The target is a cupin type-2 domain-containing protein from a marine metagenome.

Target sequence: MTEPKDLPYTIRGRELIARTDGLKVQILTLAAGEEIPWHSHTIIDDDFFCMEGPMIIETRRPGGAQQLKPGQTFKVPSGQPHRVTGVVGGSCRFLLVQGIGEHDWVPE

Starting minibinder sequence: NRLDLERWLAQFEKEARLDLAKAKREAGIDNPYVSPDLKEAFDKFAASVLEAVRKRLEEQAAQ

Folding the sequences together gives this model.
């Protein structure tokens, strides 16, 4: 299980809302200039719900960029590399929901 | 047995529902100044997450 202190990046806020055997819910806040660097998860999916944005989720295999406004969502399946930023390096805030399985963080 | 599985799934779904309700409050989506559209978007997202949780739990129980 990857702990926040072991991640290779720092963001303004990471609030754990809930953790059950089947669900982990966090609120993440990226200040201007912050990012969640390229990575993937081997088992879990990431479900994003934008609270304050706009935010961008970039992907590889297939490549893409999803811009989310408040209320918009995006799912990144397990195994897919992705990167999260605010639009034009701005701030953003979102819910991240992760499901059942081992929670890892694989640098890409 | 099937009955034990259904009880176990019901408990996880109940907990997940409470967690998502807490997330709605902590995210500030549960206040009167938030647009009805954002509240509806959250409710749809929460329902989608709950369905995914239930599906994953059923898959795990089927081994």

All structures and binding outcomes described here are computer predictions, not laboratory measurements.

What happens when the binder takes the substitution Phe42Leu? The modelled interaction gets weaker, and the starting design remains the current lead. Phe42, on the binder's second helix, rests against Phe49 and Leu95 in the target's strands, while the leucine variant cannot be placed on the target with confidence. Leucine is also hydrophobic, so the missing ingredient may be the broad, flat face of an aromatic ring.

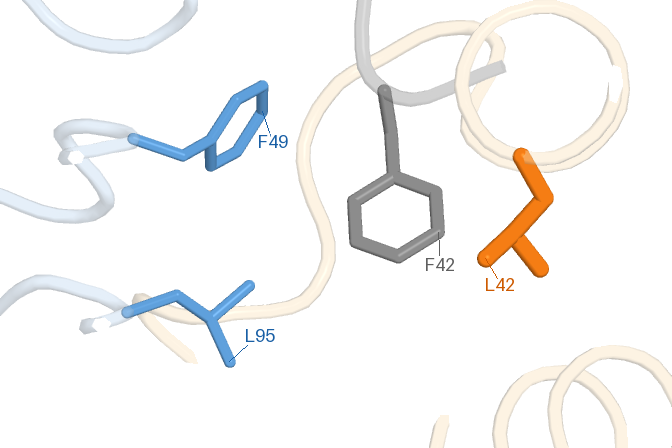
Phe42Leu is overlaid on the earlier design's pose, with the old side chain in gray, the new one in orange, and target Phe49 and Leu95 in blue. Here and below, any dashes link polar atoms that lie close in one sampled model; the text counts only contacts that most of the models share.

How does Phe45Ile fare, one turn along the same helix? It makes the modelled interaction much weaker. Binder Phe45 lies across the target's strands, touching Asp47, Phe48, Phe49, Thr73 and Val97, and no reliable binding pose emerges with isoleucine. A short, branched side chain probably cannot cover the same surface.

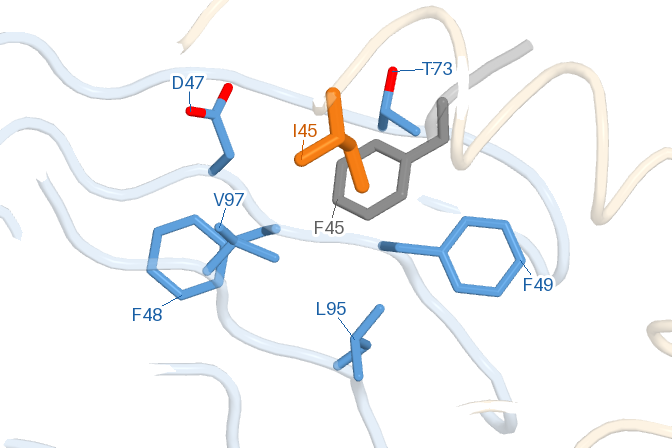
Phe45Ile is shown among target Asp47, Phe48, Phe49, Thr73, Leu95 and Val97.

What about Arg56His, toward the end of the second helix? The predicted interaction weakens. Binder Arg56 leans on Ile100 in a target loop, a reminder that arginine offers a long hydrocarbon stem as well as a charge. Histidine may lack the reach, though the variant's placement is too uncertain to tell.

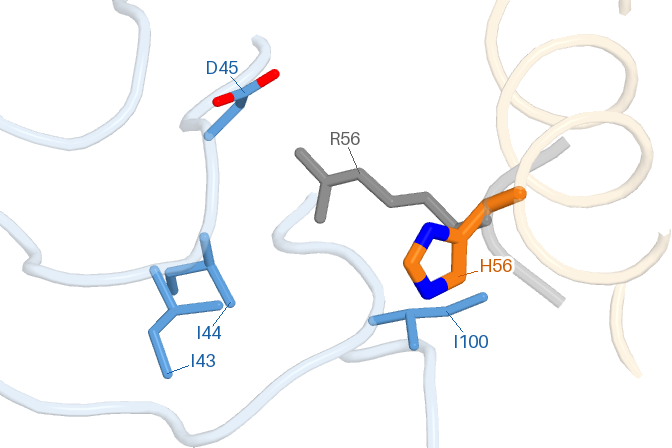
Arg56His appears beside target Ile43, Ile44, Asp45 and Ile100.

What do Phe45Leu and Arg56Ala do together? They leave the modelled interaction much weaker, with no dependable pose. The binder gives up both the ring that covers the target's strands and the long side chain that meets target Ile100. Both positions have already proved sensitive, so either substitution could contribute.

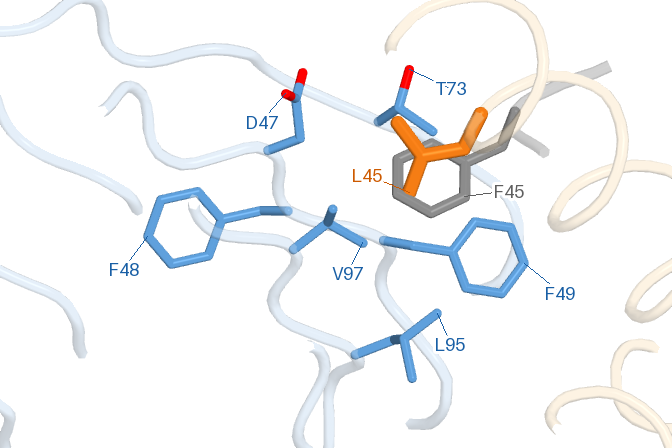
Phe45Leu is drawn with target Asp47, Phe48, Phe49, Thr73, Leu95 and Val97.

Does Trp8Arg, on the binder's first helix, make a difference? The modelled interaction gets stronger, and this variant becomes the current lead. A bulky aromatic side chain gives way to a flexible, positively charged one, but neither keeps a consistent contact with the target. The contacts do not explain this gain.

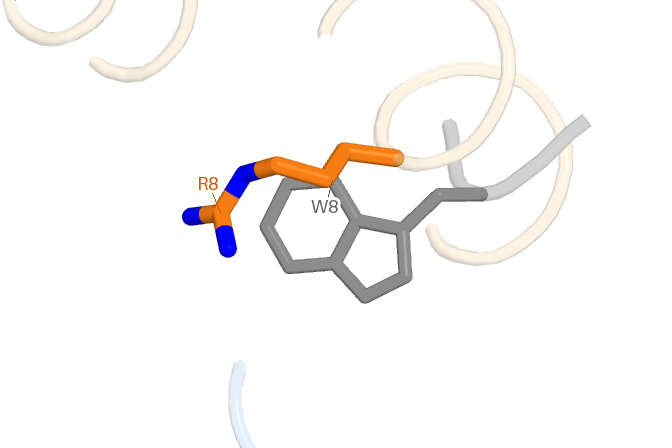
Trp8Arg is shown with no target residue near enough to be drawn.

What comes of adding Lys22Glu and Ala27Ser to that helix? The result is a weaker modelled interaction, so neither is kept. Binder Lys22 touches target Ile17 and donates a hydrogen bond to its backbone; glutamate keeps the touch but loses the bond. Binder Ser27 meets target Met51 as alanine does, and binder Ala41 picks up target Phe49. The lost hydrogen bond is a plausible cause, as is a polar hydroxyl beside a greasy methionine.

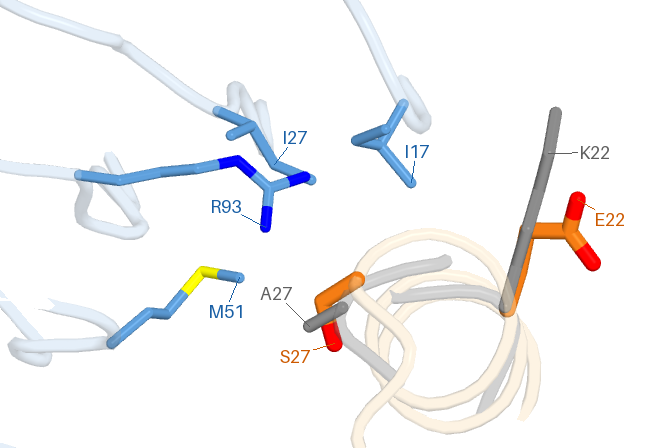
Lys22Glu and Ala27Ser appear with target Ile17, Ile27, Met51 and Arg93.

How does the second helix respond to Phe42Tyr with Ala52Ser? The predicted interaction strengthens, and both substitutions join Trp8Arg in the current lead. Tyr42 keeps an aromatic ring against target Phe49 but no longer touches Leu95, while Ser52, like the alanine it replaces, only grazes target Lys75. Elsewhere, binder Ala16 meets target Leu23, binder Arg56 forms a salt bridge with target Asp45, and binder Val49 leaves target Val97. The gain may reflect a small resettling of the interface, and neither substitution can claim it alone.

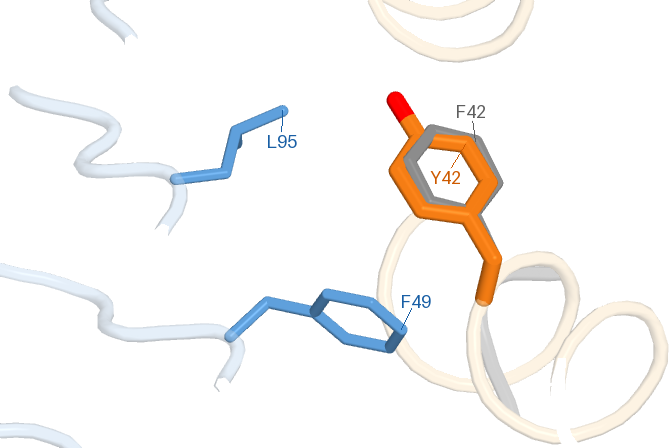
Phe42Tyr is shown next to target Phe49 and Leu95.

What is the effect of Leu57Phe and Gln60Ser, near the binder's C-terminus? The modelled interaction stays about the same, and the current lead stands. Leu57 sits against target Ile100 and Gln60 just brushes it, whereas neither replacement holds a lasting contact. Binder Ala23 gains target Leu95 as binder Phe45 loses it, and binder Val49 returns to target Val97. These small shifts may cancel out.

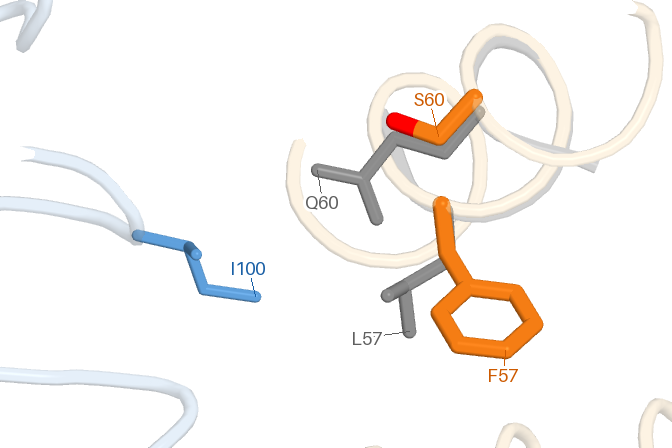
Leu57Phe and Gln60Ser are drawn with target Ile100.

What if the binder carries Phe45Arg? The modelled interaction becomes far weaker. In the current lead, Phe45 touches target Asp47, Phe48, Phe49, Thr73, Leu95 and Val97, but the arginine variant finds no convincing position. Although Asp47 might look like a partner for a positive charge, much of this patch is hydrophobic, and burying arginine there is probably costly.

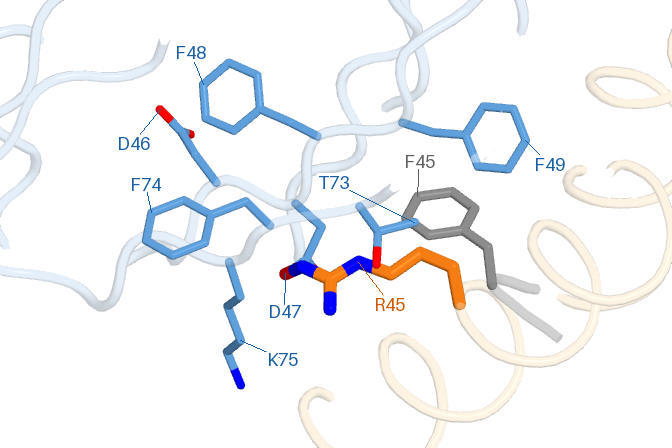
Phe45Arg appears with target Asp46, Asp47, Phe48, Phe49, Thr73, Phe74 and Lys75.

And the opposite charge, Phe45Glu, combined with Val53Ile? This pair also weakens the predicted interaction greatly, leaving the pose unresolved. Glutamate removes the ring and would put a negative charge near target Asp47. Binder Val53 touches target Leu23, and enlarging it may matter too, but the earlier variants make position 45 the likelier cause.

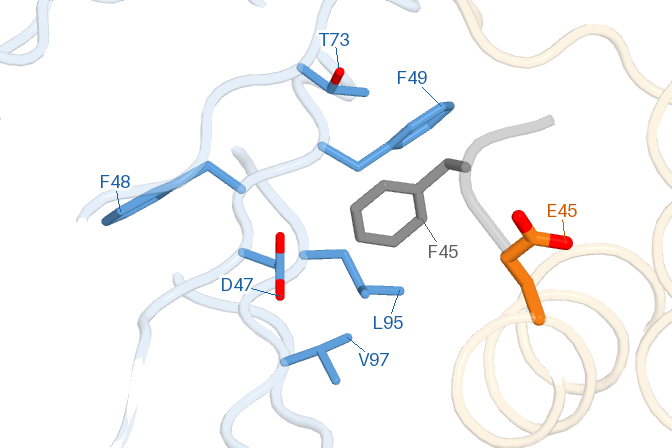
Phe45Glu is overlaid on the earlier design's pose, among target Asp47, Phe48, Phe49, Thr73, Leu95 and Val97.

Where do Ala16Tyr and Tyr42Lys, one on each helix, take the design? They give a much weaker modelled interaction. In the current lead, binder Ala16 fits against target Leu23 and binder Tyr42 against target Phe49; the variant has no trustworthy pose. Tyrosine could crowd a space suited to alanine, and lysine trades an aromatic face for a charged chain. Their effects cannot be separated here.

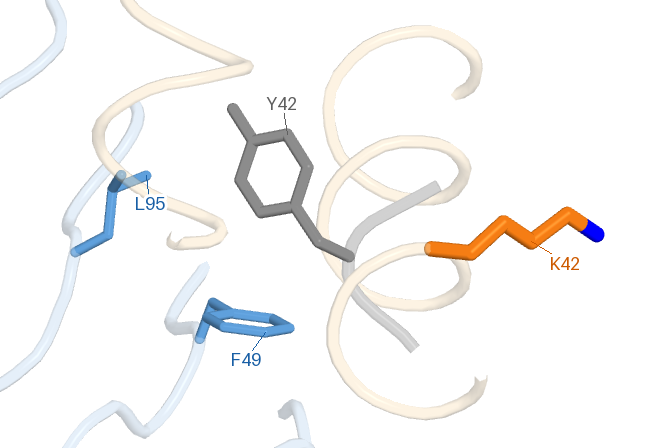
Tyr42Lys is overlaid on the earlier design's pose, beside target Phe49 and Leu95.

What happens if Tyr42Phe restores the original ring while Arg56Phe adds another? The modelled interaction gets weaker. Binder position 42 touches target Phe49 either way. Binder Arg56, however, makes a salt bridge with target Asp45 and a hydrogen bond to the backbone of target Ile100, and phenylalanine replaces these with simple contact against Ile100. Losing the polar links is a reasonable explanation, although the reversal at 42 may share in the result.

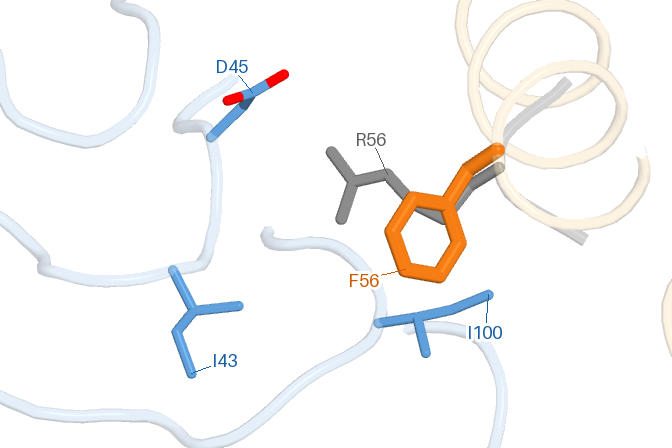
Arg56Phe is shown with target Ile43, Asp45 and Ile100.

How does Tyr42Phe do when paired with Phe45Ile instead? The predicted interaction is far weaker, and the binder's placement becomes uncertain. Both substitutions alter side chains that meet target Phe49. Since Phe45Ile alone causes a large drop in the starting design, losing the wide coverage of Phe45 probably accounts for most of this one.

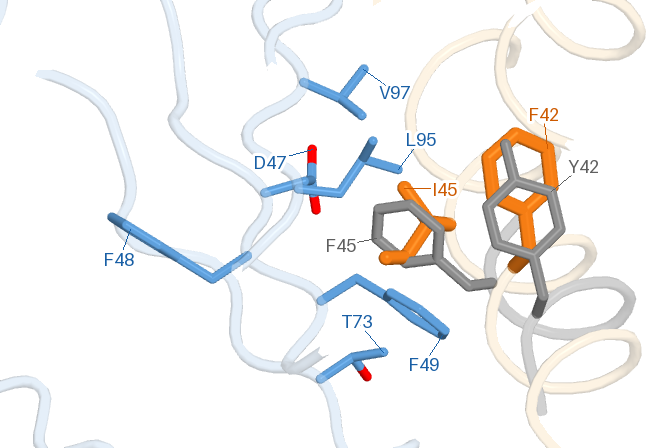
Tyr42Phe and Phe45Ile appear among target Asp47, Phe48, Phe49, Thr73, Leu95 and Val97.

Back on the first helix, what does Lys22Gln do? The modelled interaction is essentially unchanged, so the current lead keeps its lysine. Glutamine preserves both the contact with target Ile17 and the hydrogen bond to its backbone. Set beside the earlier glutamate variant, this suggests that donating a hydrogen bond matters more at binder position 22 than carrying a positive charge.

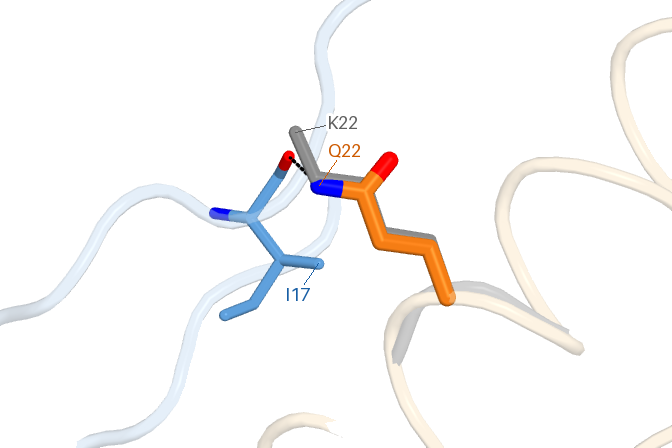
Lys22Gln is drawn beside target Ile17.

What follows from Phe12Tyr and Glu26Arg, both on the first helix? A stronger modelled interaction makes this variant the current lead. Binder Tyr12 keeps the contact with target Asp21 and extends to Gly22 and Ile100. Binder Arg26 still touches target Ile17 and adds a salt bridge with target Glu15, which in the starting design sits close to the like charge of Glu26. Meanwhile, binder Tyr42 and Val49 regain target Leu95 and Val97, respectively, while binder Phe45 loses Leu95 and binder Arg56 loses its salt bridge. The charge reversal is an appealing explanation, but it is not tested alone.

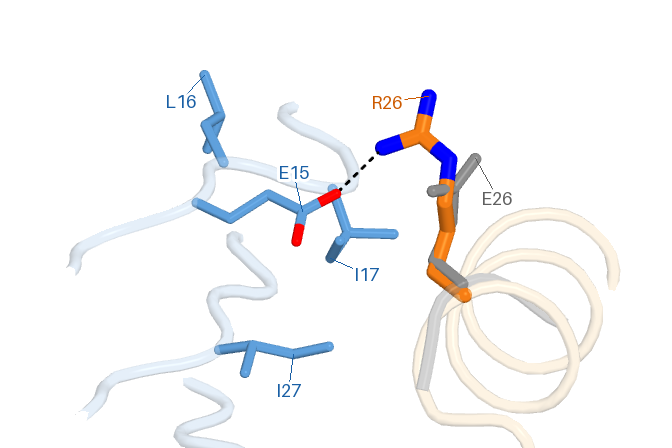
Glu26Arg is shown with target Glu15, Leu16, Ile17 and Ile27.

How does this lead take Ala16Gly with Phe45Glu? Its modelled interaction weakens sharply, and no clear binding pose remains. Glycine removes the methyl group that meets target Leu23 and tends to loosen a helix. Glutamate again puts a charge where the binder's ring covers the target's strands, so both substitutions may do harm.

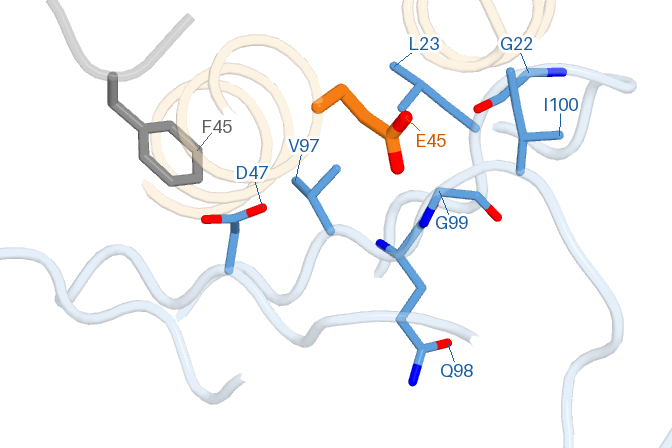
Phe45Glu is overlaid on the earlier design's pose, with target residues including Leu23, Asp47, Val97 and Ile100.

What does Tyr12Ile change? It strengthens the modelled interaction and is carried into the current lead. Binder Ile12 touches only Asp21 in the target's loop, giving up tyrosine's contacts with Gly22 and Ile100. A compact hydrophobic side chain may sit more comfortably there, but the contacts alone do not account for the gain. Touching more of the target does not guarantee a better prediction.

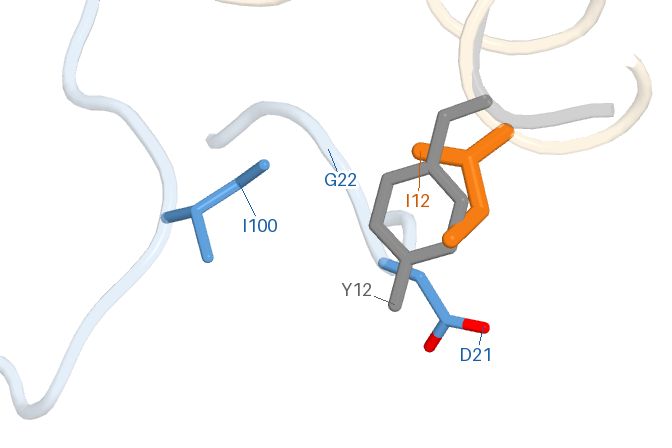
Tyr12Ile appears beside target Asp21, Gly22 and Ile100.

What about Asp19Glu on the first helix with Leu57Asp on the second? The modelled interaction gets much weaker, and neither is kept. Binder Glu19 still touches target Ala18 and Thr20 but lacks aspartate's hydrogen bond to Thr20, perhaps because it is one carbon longer. Binder Asp57 hardly reaches target Ile100, leucine's hydrophobic partner. The binder also loses the hydrogen bond from Lys22 to target Ile17 and the contact between its own Glu15 and target Thr20, while target Leu95 passes from binder Tyr42 to Phe45. Either substitution, or both, could be behind these shifts.

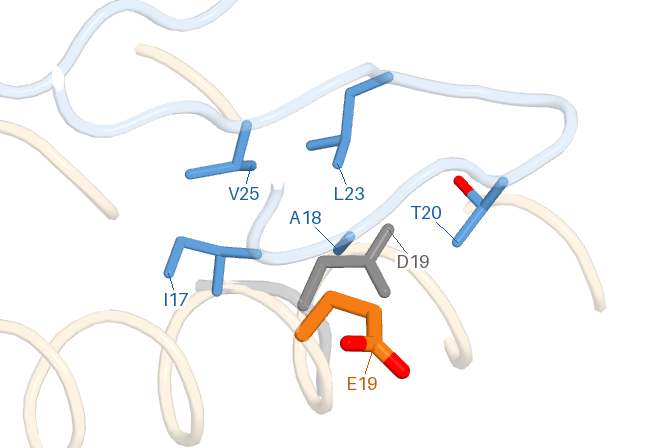
Asp19Glu is drawn with target Ile17, Ala18, Thr20, Leu23 and Val25.

The best design overall carries Trp8Arg, Phe12Ile, Glu26Arg, Phe42Tyr and Ala52Ser relative to the start. Its interface is predicted with confidence, and its modelled interaction is much stronger than that of the starting design.

Final sequence: NRLDLERRLAQIEKEARLDLAKAKRRAGIDNPYVSPDLKEAYDKFAASVLESVRKRLEEQAAQ

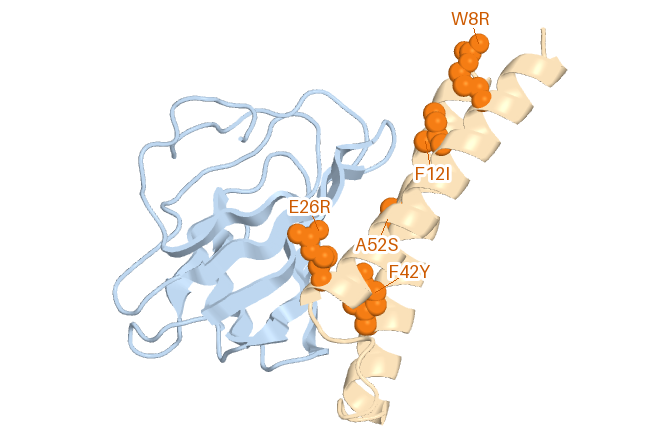
The final complex is shown with the target in pale blue, the binder in pale orange, and the side chains that differ from the start as orange spheres.

Above all, the predictions favor a binder that lays aromatic rings on the target's strands around Phe49, Leu95 and Val97. Binder Phe45 appears to be the anchor, since every variant that replaces it, whether with an aliphatic or a charged residue, has a much weaker modelled interaction. Position 42 also seems to need a ring, with tyrosine in the best design. Around these two, the binder's Ile29 and Leu38 meet target Phe49, and its Ala16, Leu20, Val49 and Val53 gather around target Leu23.

Along the first helix, the predictions favor Asp19 for its hydrogen bond to target Thr20, and a donor such as lysine or glutamine at 22 for the backbone of target Ile17. Isoleucine is preferred to tyrosine at 12, and arginine to tryptophan at 8, though the contacts explain neither. Arginine at 26 avoids a like charge near target Glu15, and on the second helix Arg56 and Leu57 rest against target Ile100. The salt bridges that Arg26 and Arg56 form in some variants are absent from the final model, so they are less certain guides than the packing.

The predictions argue most clearly against removing the rings at binder positions 42 and 45, and also against replacing Arg56. More tentatively, because these substitutions come only in pairs, they disfavor glycine or a bulky residue at 16, a longer acid at 19, and a negative charge at 22 or 57.